# A nanobody against Verrucomicrobium dihydroneopterin aldolase

The surface this nanobody covers on dihydroneopterin aldolase from Verrucomicrobium spans two strands, their neighbouring loops and the end of a helix. It presents an exposed tryptophan and a proline among charged side chains. All structures here are predictions, and every outcome is computed from their interfaces, not measured.

Target sequence: MIMIHPDQIQIVGLDLPVRIGVPEEERENWQVLSADITMEMARGFDTMTDELSCTLDYSVAANQARDLAAGRPRLLLETLAAELVAYFLEDDRVDCVEVTLRKRILPGTNHVAVKMRRSKRVA

Starting nanobody (VHH): QVQLQESGGGLVQAGGSLRLSCAASGTTSGIFVTGWYRQAPGKEREFVATITKSGSIDYADSVKGRFTISRDNAKNTVYLQMNSLKPEDTAVYYCAVIALLGRFAFYWGQGTQVTVSS

Modelled complex:
Amino acid sequence: MIMIHPDQIQIVGLDLPVRIGVPEEERENWQVLSADITMEMARGFDTMTDELSCTLDYSVAANQARDLAAGRPRLLLETLAAELVAYFLEDDRVDCVEVTLRKRILPGTNHVAVKMRRSKRVA
Amino acid sequence: QVQLQESGGGLVQAGGSLRLSCAASGTTSGIFVTGWYRQAPGKEREFVATITKSGSIDYADSVKGRFTISRDNAKNTVYLQMNSLKPEDTAVYYCAVIALLGRFAFYWGQGTQVTVSS
Repeated sequence: MIMIHPDQIQIVGLDLPVRIGVPEEERENWQVLSADITMEMARGFDTMTDELSCTLDYSVAANQARDLAAGRPRLLLETLAAELVAYFLEDDRVDCVEVTLRKRILPGTNHVAVKMRRSKRVA
Repeated sequence: QVQLQESGGGLVQAGGSLRLSCAASGTTSGIFVTGWYRQAPGKEREFVATITKSGSIDYADSVKGRFTISRDNAKNTVYLQMNSLKPEDTAVYYCAVIALLGRFAFYWGQGTQVTVSS
């Protein structure tokens, strides 16, 4: 059996300005989440030429994630995670997206986090 | 680092209009979100409107349809057009930004008074 190990682009520790939380007063103030975004690529790195057009521009992807996160308030981290995953899965170059969102809320912890992973349907 | 100057406040009759301006100076290239907040006497500061660098806009329910936020990037200025003003809109209006200057930092203006007479 041959195991295929997809190549990945990762954006790790990305600051995301958000207004998020169940209480309304929490959503009235901006917070900064920390995010990890992992994208499994449809095409192996060894099949690409050394040109930016052959790959996903992670600087653009980071800005897109920030724009989506800041664009409206949300109650749940899960909602934002789902939106980010869906957004990046629309790119034909990406077969799987995993998002972790970390929020500093509770005393005695570094953060509370949600993690979501989705793959495109195999045709 | 980032300095904010609000202007355009004043006294206006109910049903009237005002346009607030928030001019940013200093290291403005890192500004990611600009917003308007207001504080009435004896009340907590509340969200009014935001505009992001990419142009995404959000409003508080109490001002939707009456207020419009806009931006002039050449002047580093964000505007709040306030129409159909009500006495309940009386407050000090503050401009605030979130800027990426190594890390995200928050900056506030000094505020401008808006008074709506009945």

Numbering runs sequentially along each chain and follows no antibody scheme.

At the start, the binder's V33, T50, I98 and F106 gather around target W30, to which framework Y37 forms a hydrogen bond. Binder F32 and F104 lie against target P17 and R66. CDR2 follows the target helix at D67, A70 and G71, and its D58 forms a salt bridge with target R19. Each step makes one or more swaps in the working design, the best so far, and is compared with it.

## 1. F104W

With F104W in CDR3, the nanobody is predicted to bind worse, so the swap is dropped. The phenylalanine rests on target D15, P17 and R66. Tryptophan is larger and may not fit with these binder neighbours, but the variant has no reliable pose in which to check.

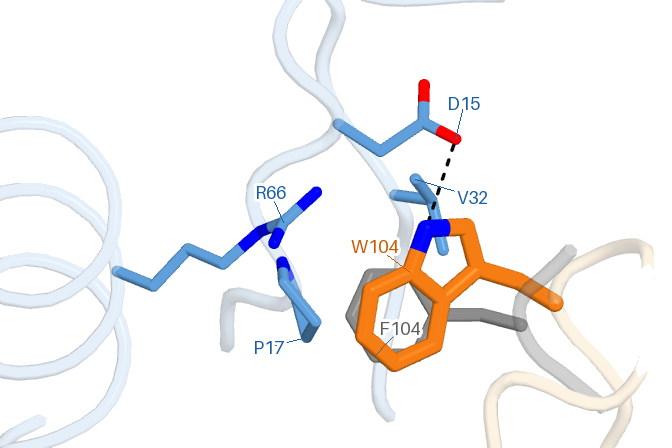
F104W beside target D15, P17, V32 and R66, with the old side chain in gray, the new one in orange and target residues in blue. Dashes in these pictures mark polar contacts in a single prediction; the text goes by what most predictions agree on, which may be fewer bonds.

## 2. I98R, F104Y and F106W

Predicted affinity falls steeply with the CDR3 swaps I98R, F104Y and F106W, and none is kept. Binder I98 and F106 both lie against target W30, so the set brings a charge and extra bulk to a hydrophobic contact, while adding a hydroxyl at 104. Any of these could be responsible, and the model cannot place the variant with confidence.

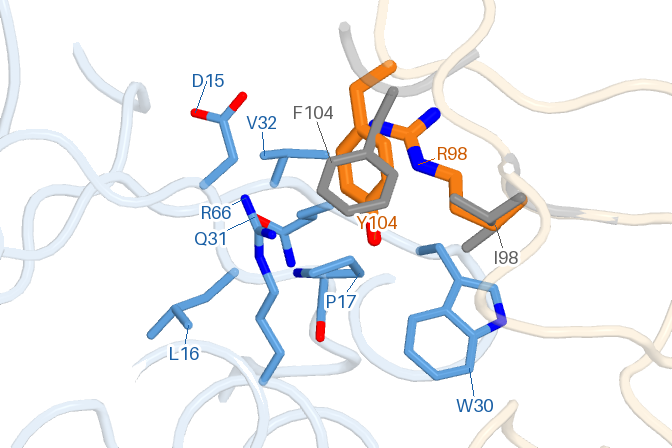
F104Y and I98R, laid onto the earlier design's pose, near target D15, P17, W30 and R66.

## 3. S56Q

S56Q in CDR2 leaves predicted affinity about the same, and serine stays. Glutamine keeps the contact with target G71 and reaches far enough to hydrogen-bond to the backbone of D67. An exposed hydrogen bond often just replaces one with water, which may be why it adds so little.

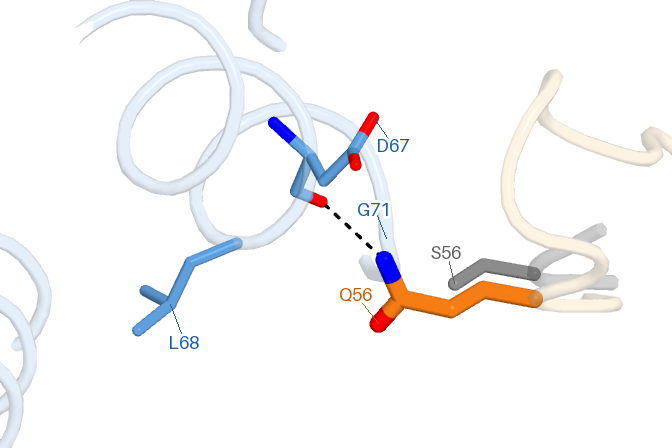
S56Q beside target D67, L68 and G71.

## 4. T52I, S54D and I98A

Combining T52I and S54D in CDR2 with I98A in CDR3 makes binding much less likely, by the model, and the set is discarded. No dependable pose emerges. The original residues touch target A70, D67 and W30, respectively. Aspartate at 54 could repel D67, and alanine at 98 would offer W30 less surface, but the effects cannot be separated.

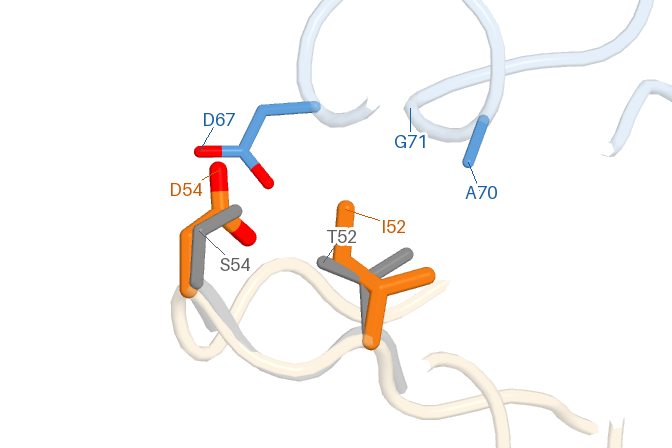
T52I and S54D near target D67, A70 and G71.

## 5. S54G, I98L and F104W

S54G, I98L and F104W together are expected to enhance affinity, and all three enter the working design. In CDR2, serine's packing on target D67 gives way to a hydrogen bond from the glycine backbone. In CDR3, L98 keeps target W30 and adds P17, while W104 covers D15, P17 and V32 and hydrogen-bonds to D15, as an indole NH can.

F104W alone lowers predicted affinity in step 1, so its effect appears to depend on its company. Leucine's different branching may help accommodate the larger ring, or glycine may let the binder sit closer. No swap can take sole credit.

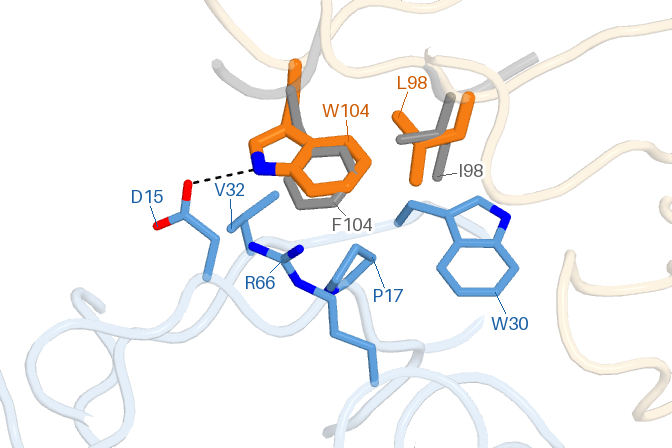
F104W and I98L with target D15, P17, W30, V32 and R66.

## 6. V33I, D58S and F106Y

The variant carrying V33I in CDR1, D58S and F106Y is predicted to bind worse and is set aside. I33 and Y106 both stay on target W30, the tyrosine adds a hydrogen bond to its backbone, and binder T50 also comes against it. However, the salt bridge to target R19 becomes a neutral hydrogen bond from S58, and G54 loses its bond to target D67. Those losses plausibly outweigh the gains.

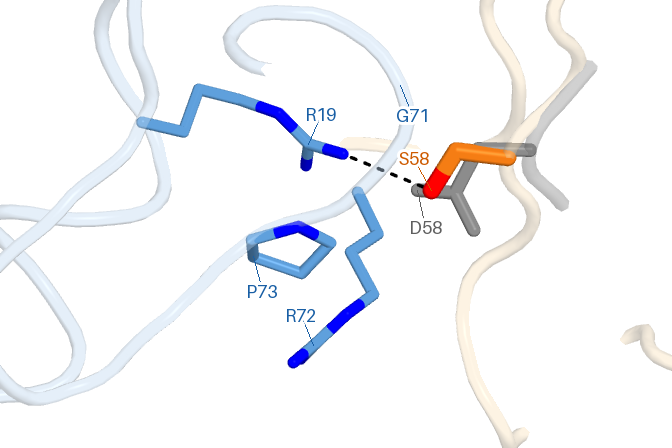
D58S beside target R19, G71, R72 and P73.

## 7. D58A

D58A alone sends predicted affinity sharply down, so aspartate remains. Alanine cannot form the salt bridge with target R19, and the model no longer settles on a pose. This suggests that the ion pair helps anchor CDR2.

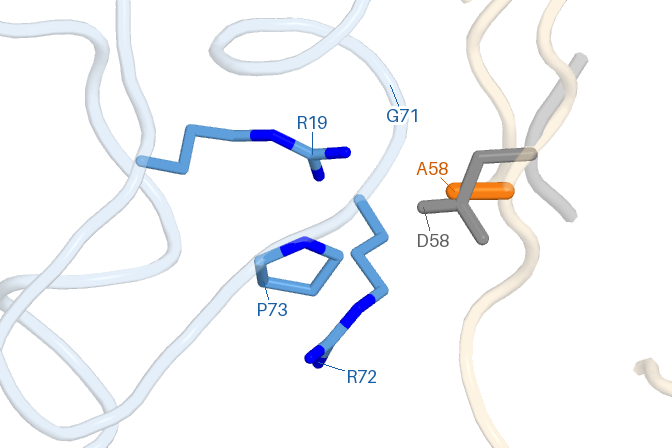
D58A near target R19, G71, R72 and P73.

## 8. T52S, S56A and F106H

T52S, S56A and F106H are expected to reduce affinity greatly and are not retained. Binder S56 only grazes target D67 and G71, whereas T52 rests on A70 and F106 on W30. Removing threonine's methyl group and making the ring at 106 more polar could weaken both contacts, though the pose is too uncertain to confirm this.

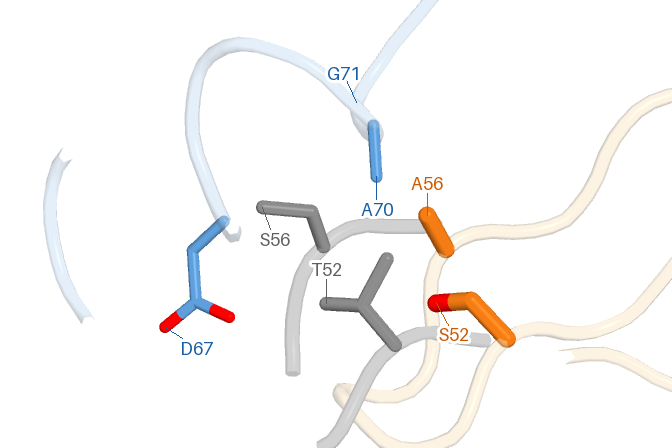
T52S and S56A near target D67, A70 and G71.

## 9. T52V and D58I

With T52V and D58I in CDR2, binding is less likely by the model, and the working design stands. Valine sits on target A70 as threonine does. Isoleucine touches target R19, R72 and P73, and binder S56 closes on G71, but the salt bridge and the G54 hydrogen bond are gone. Added packing seems a poor substitute for those polar links.

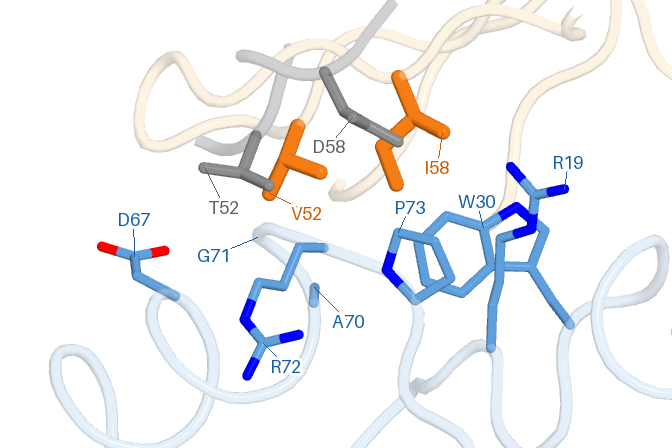
D58I and T52V with target R19, D67, A70, R72 and P73.

## 10. T52I, S56T and D58L

A large drop in predicted affinity follows T52I, S56T and D58L, so none carries forward. The set adds bulk beside target A70 and G71 and removes the charge facing R19. With no trustworthy pose, the lost salt bridge is the likeliest cause given step 7, although crowding at the helix may contribute.

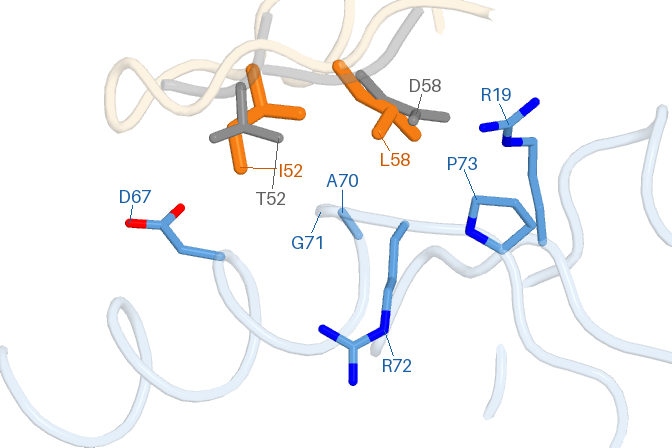
D58L and T52I near target R19, D67, A70 and R72.

## 11. S56R

S56R is predicted to bind better and joins the working design. Where serine hardly reaches the helix, arginine lies along target D67, L68 and G71. Binder D58 also gains contact with target R72, while F32 loses A70. Arginine's length and its positive charge near D67 probably both help, although no salt bridge forms in this pose. The shorter, neutral glutamine of step 3 gives no comparable gain.

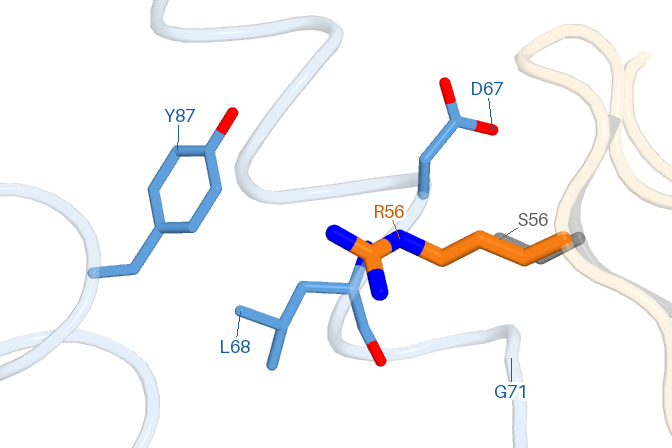
S56R beside target D67, L68, G71 and Y87.

## 12. F106L

Predicted affinity is essentially unchanged by F106L, and phenylalanine is retained. Leucine takes over the contact with target W30, suggesting that this CDR3 position can do without an aromatic ring if it still offers hydrophobic surface.

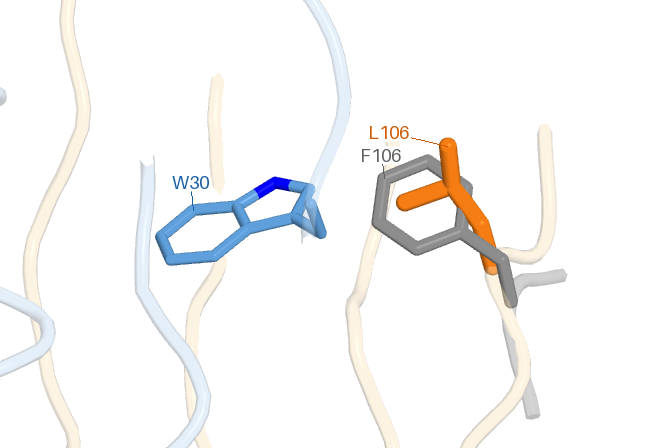
F106L beside target W30.

## 13. D58Q

D58Q is expected to reduce affinity and is not adopted. Glutamine hydrogen-bonds to target R19 and touches P73 in place of R72, but it has no charge for a salt bridge. As this swap stands alone, it is good evidence that a neutral polar partner serves R19 less well than aspartate.

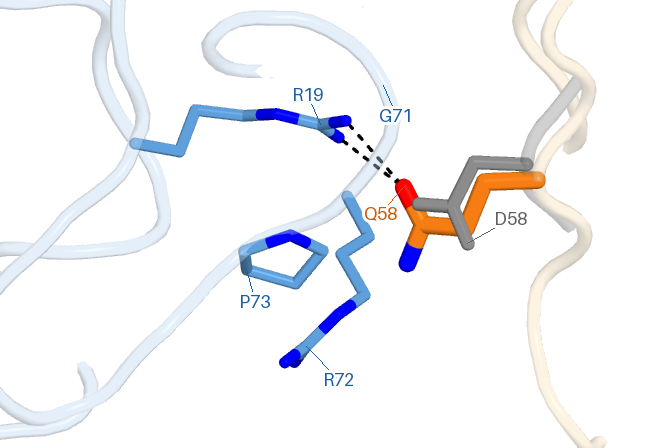
D58Q beside target R19, G71, R72 and P73.

## 14. I57L, D58E and L98I

The model finds binding far less likely with I57L, D58E and L98I, and all are dropped. CDR2 position 57 only brushes target G71 with either residue. Glutamate keeps the charge at 58 yet loses the salt bridge to R19, lying against R72 and P73. Isoleucine at 98 holds target W30 but gives up P17. Chemically conservative swaps thus remove specific contacts, so length and branching probably matter here, though their shares in the loss are unknown.

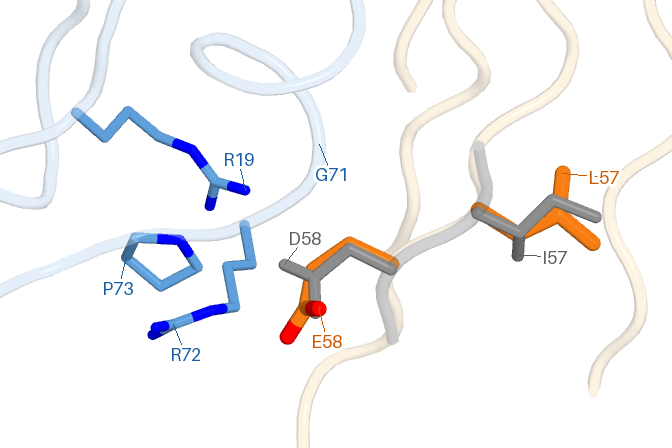
D58E and I57L with target R19, G71, R72 and P73.

## 15. T50V and R56N

T50V with R56N, both in CDR2, is predicted to bind much worse, leaving the working design unchanged. Position 50 stays at the fringe of target R19 and W30. Asparagine at 56 touches target D67 and hydrogen-bonds to its backbone, but loses L68 and G71. Losing arginine's reach and charge is the visible explanation, though valine may carry a cost of its own.

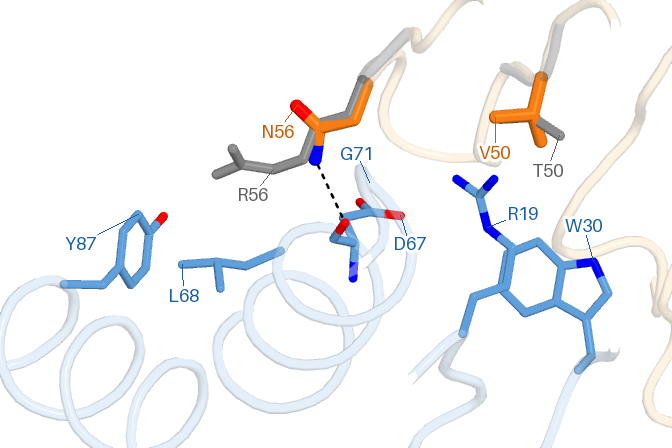
R56N and T50V with target R19, W30, D67, L68 and G71.

## 16. F32N, L100Q and W104L

F32N in CDR1, with L100Q and W104L in CDR3, lowers predicted affinity severely, and the set is abandoned. In the working design, F32 meets target R66 and D67, L100 skims R66, and W104 spans D15, P17, V32 and R66. The swaps remove much hydrophobic surface and the hydrogen bond to D15, which may be why no convincing pose is found.

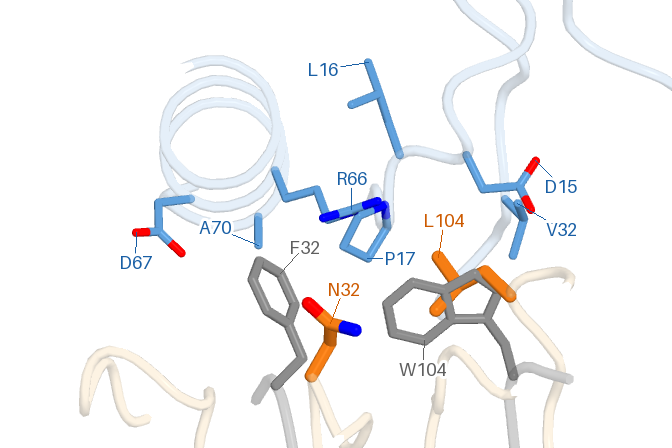
W104L and F32N near target D15, P17, V32, R66 and D67.

## 17. F32L and I57G

Predicted affinity rises with F32L and I57G, and both pass into the working design. Leucine in CDR1 keeps target R66 and trades D67 for P17 and A70, which suit a nonpolar side chain. Position 57 remains marginal at G71, but binder T52 now meets target D67 and R56 forms a salt bridge with it.

In the framework, Y37 loses its hydrogen bond to target W30 and F47 leaves R19. The smaller residue at 32, a more flexible CDR2, or both may let the binder settle against the helix.

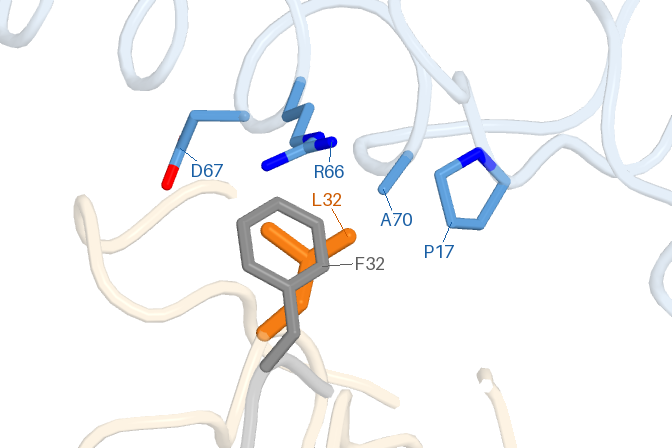
F32L beside target P17, R66, D67 and A70.

## 18. L32Q, V33S and D58L

L32Q, V33S and D58L are expected to reduce affinity substantially and are not kept. The binder adopts a different pose. Q32 leaves target P17, R66 and A70 and only grazes W30, which S33 still touches. L58 lies against target E25, E26, N29 and Q31, with no salt bridge to R19. A more polar CDR1 and the missing charge probably undermine the earlier pose together.

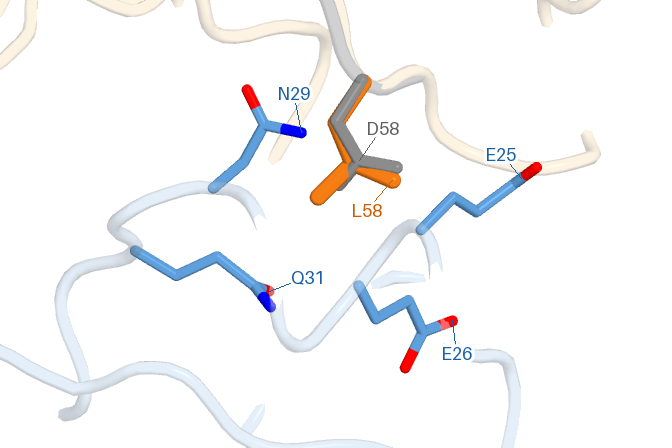
D58L near target E25, E26, N29 and Q31, with the old binder laid onto the new pose.

## What the predictions favor

The best design comes from step 17 and carries F32L, S54G, S56R, I57G, I98L and F104W. It is predicted to bind far better than the starting nanobody, with a confidently modelled interface.

Final nanobody: QVQLQESGGGLVQAGGSLRLSCAASGTTSGILVTGWYRQAPGKEREFVATITKGGRGDYADSVKGRFTISRDNAKNTVYLQMNSLKPEDTAVYYCAVLALLGRWAFYWGQGTQVTVSS

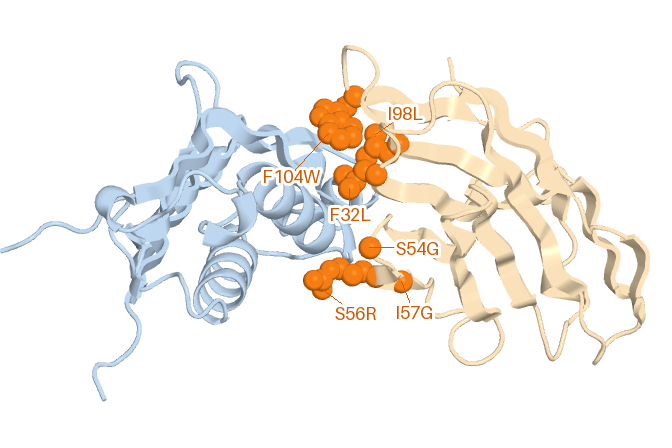
The final complex, with the target in pale blue, the binder in pale orange and side chains that differ from the start as orange spheres.

Around target P17 and W30, the predictions favor hydrophobic side chains of suitable shape. Binder L32 spans P17, R66 and A70, L98 bridges P17 and W30, and V33 and F106 rest on W30, with leucine serving about equally at 106. W104 extends this patch to V32 and hydrogen-bonds to D15, but is favored only in the company of G54 and L98.

At the helix, they favor a CDR2 organized around target D67: hydrogen bonds from T52 and the G54 backbone, and a long, positive R56 for packing and a salt bridge. Position 57 makes little contact and accepts glycine.

Opposite target R19, they favor aspartate at binder position 58. Every variant that replaces it is predicted to bind worse, including the single swaps to alanine and glutamine.

The predictions argue against giving up that aspartate or shortening R56. They also disfavor polar replacements at 32, 33 and 98, although these, like the shortening of R56, appear only in combined swaps. An added hydrogen bond is not in itself a sign of higher predicted affinity on this surface.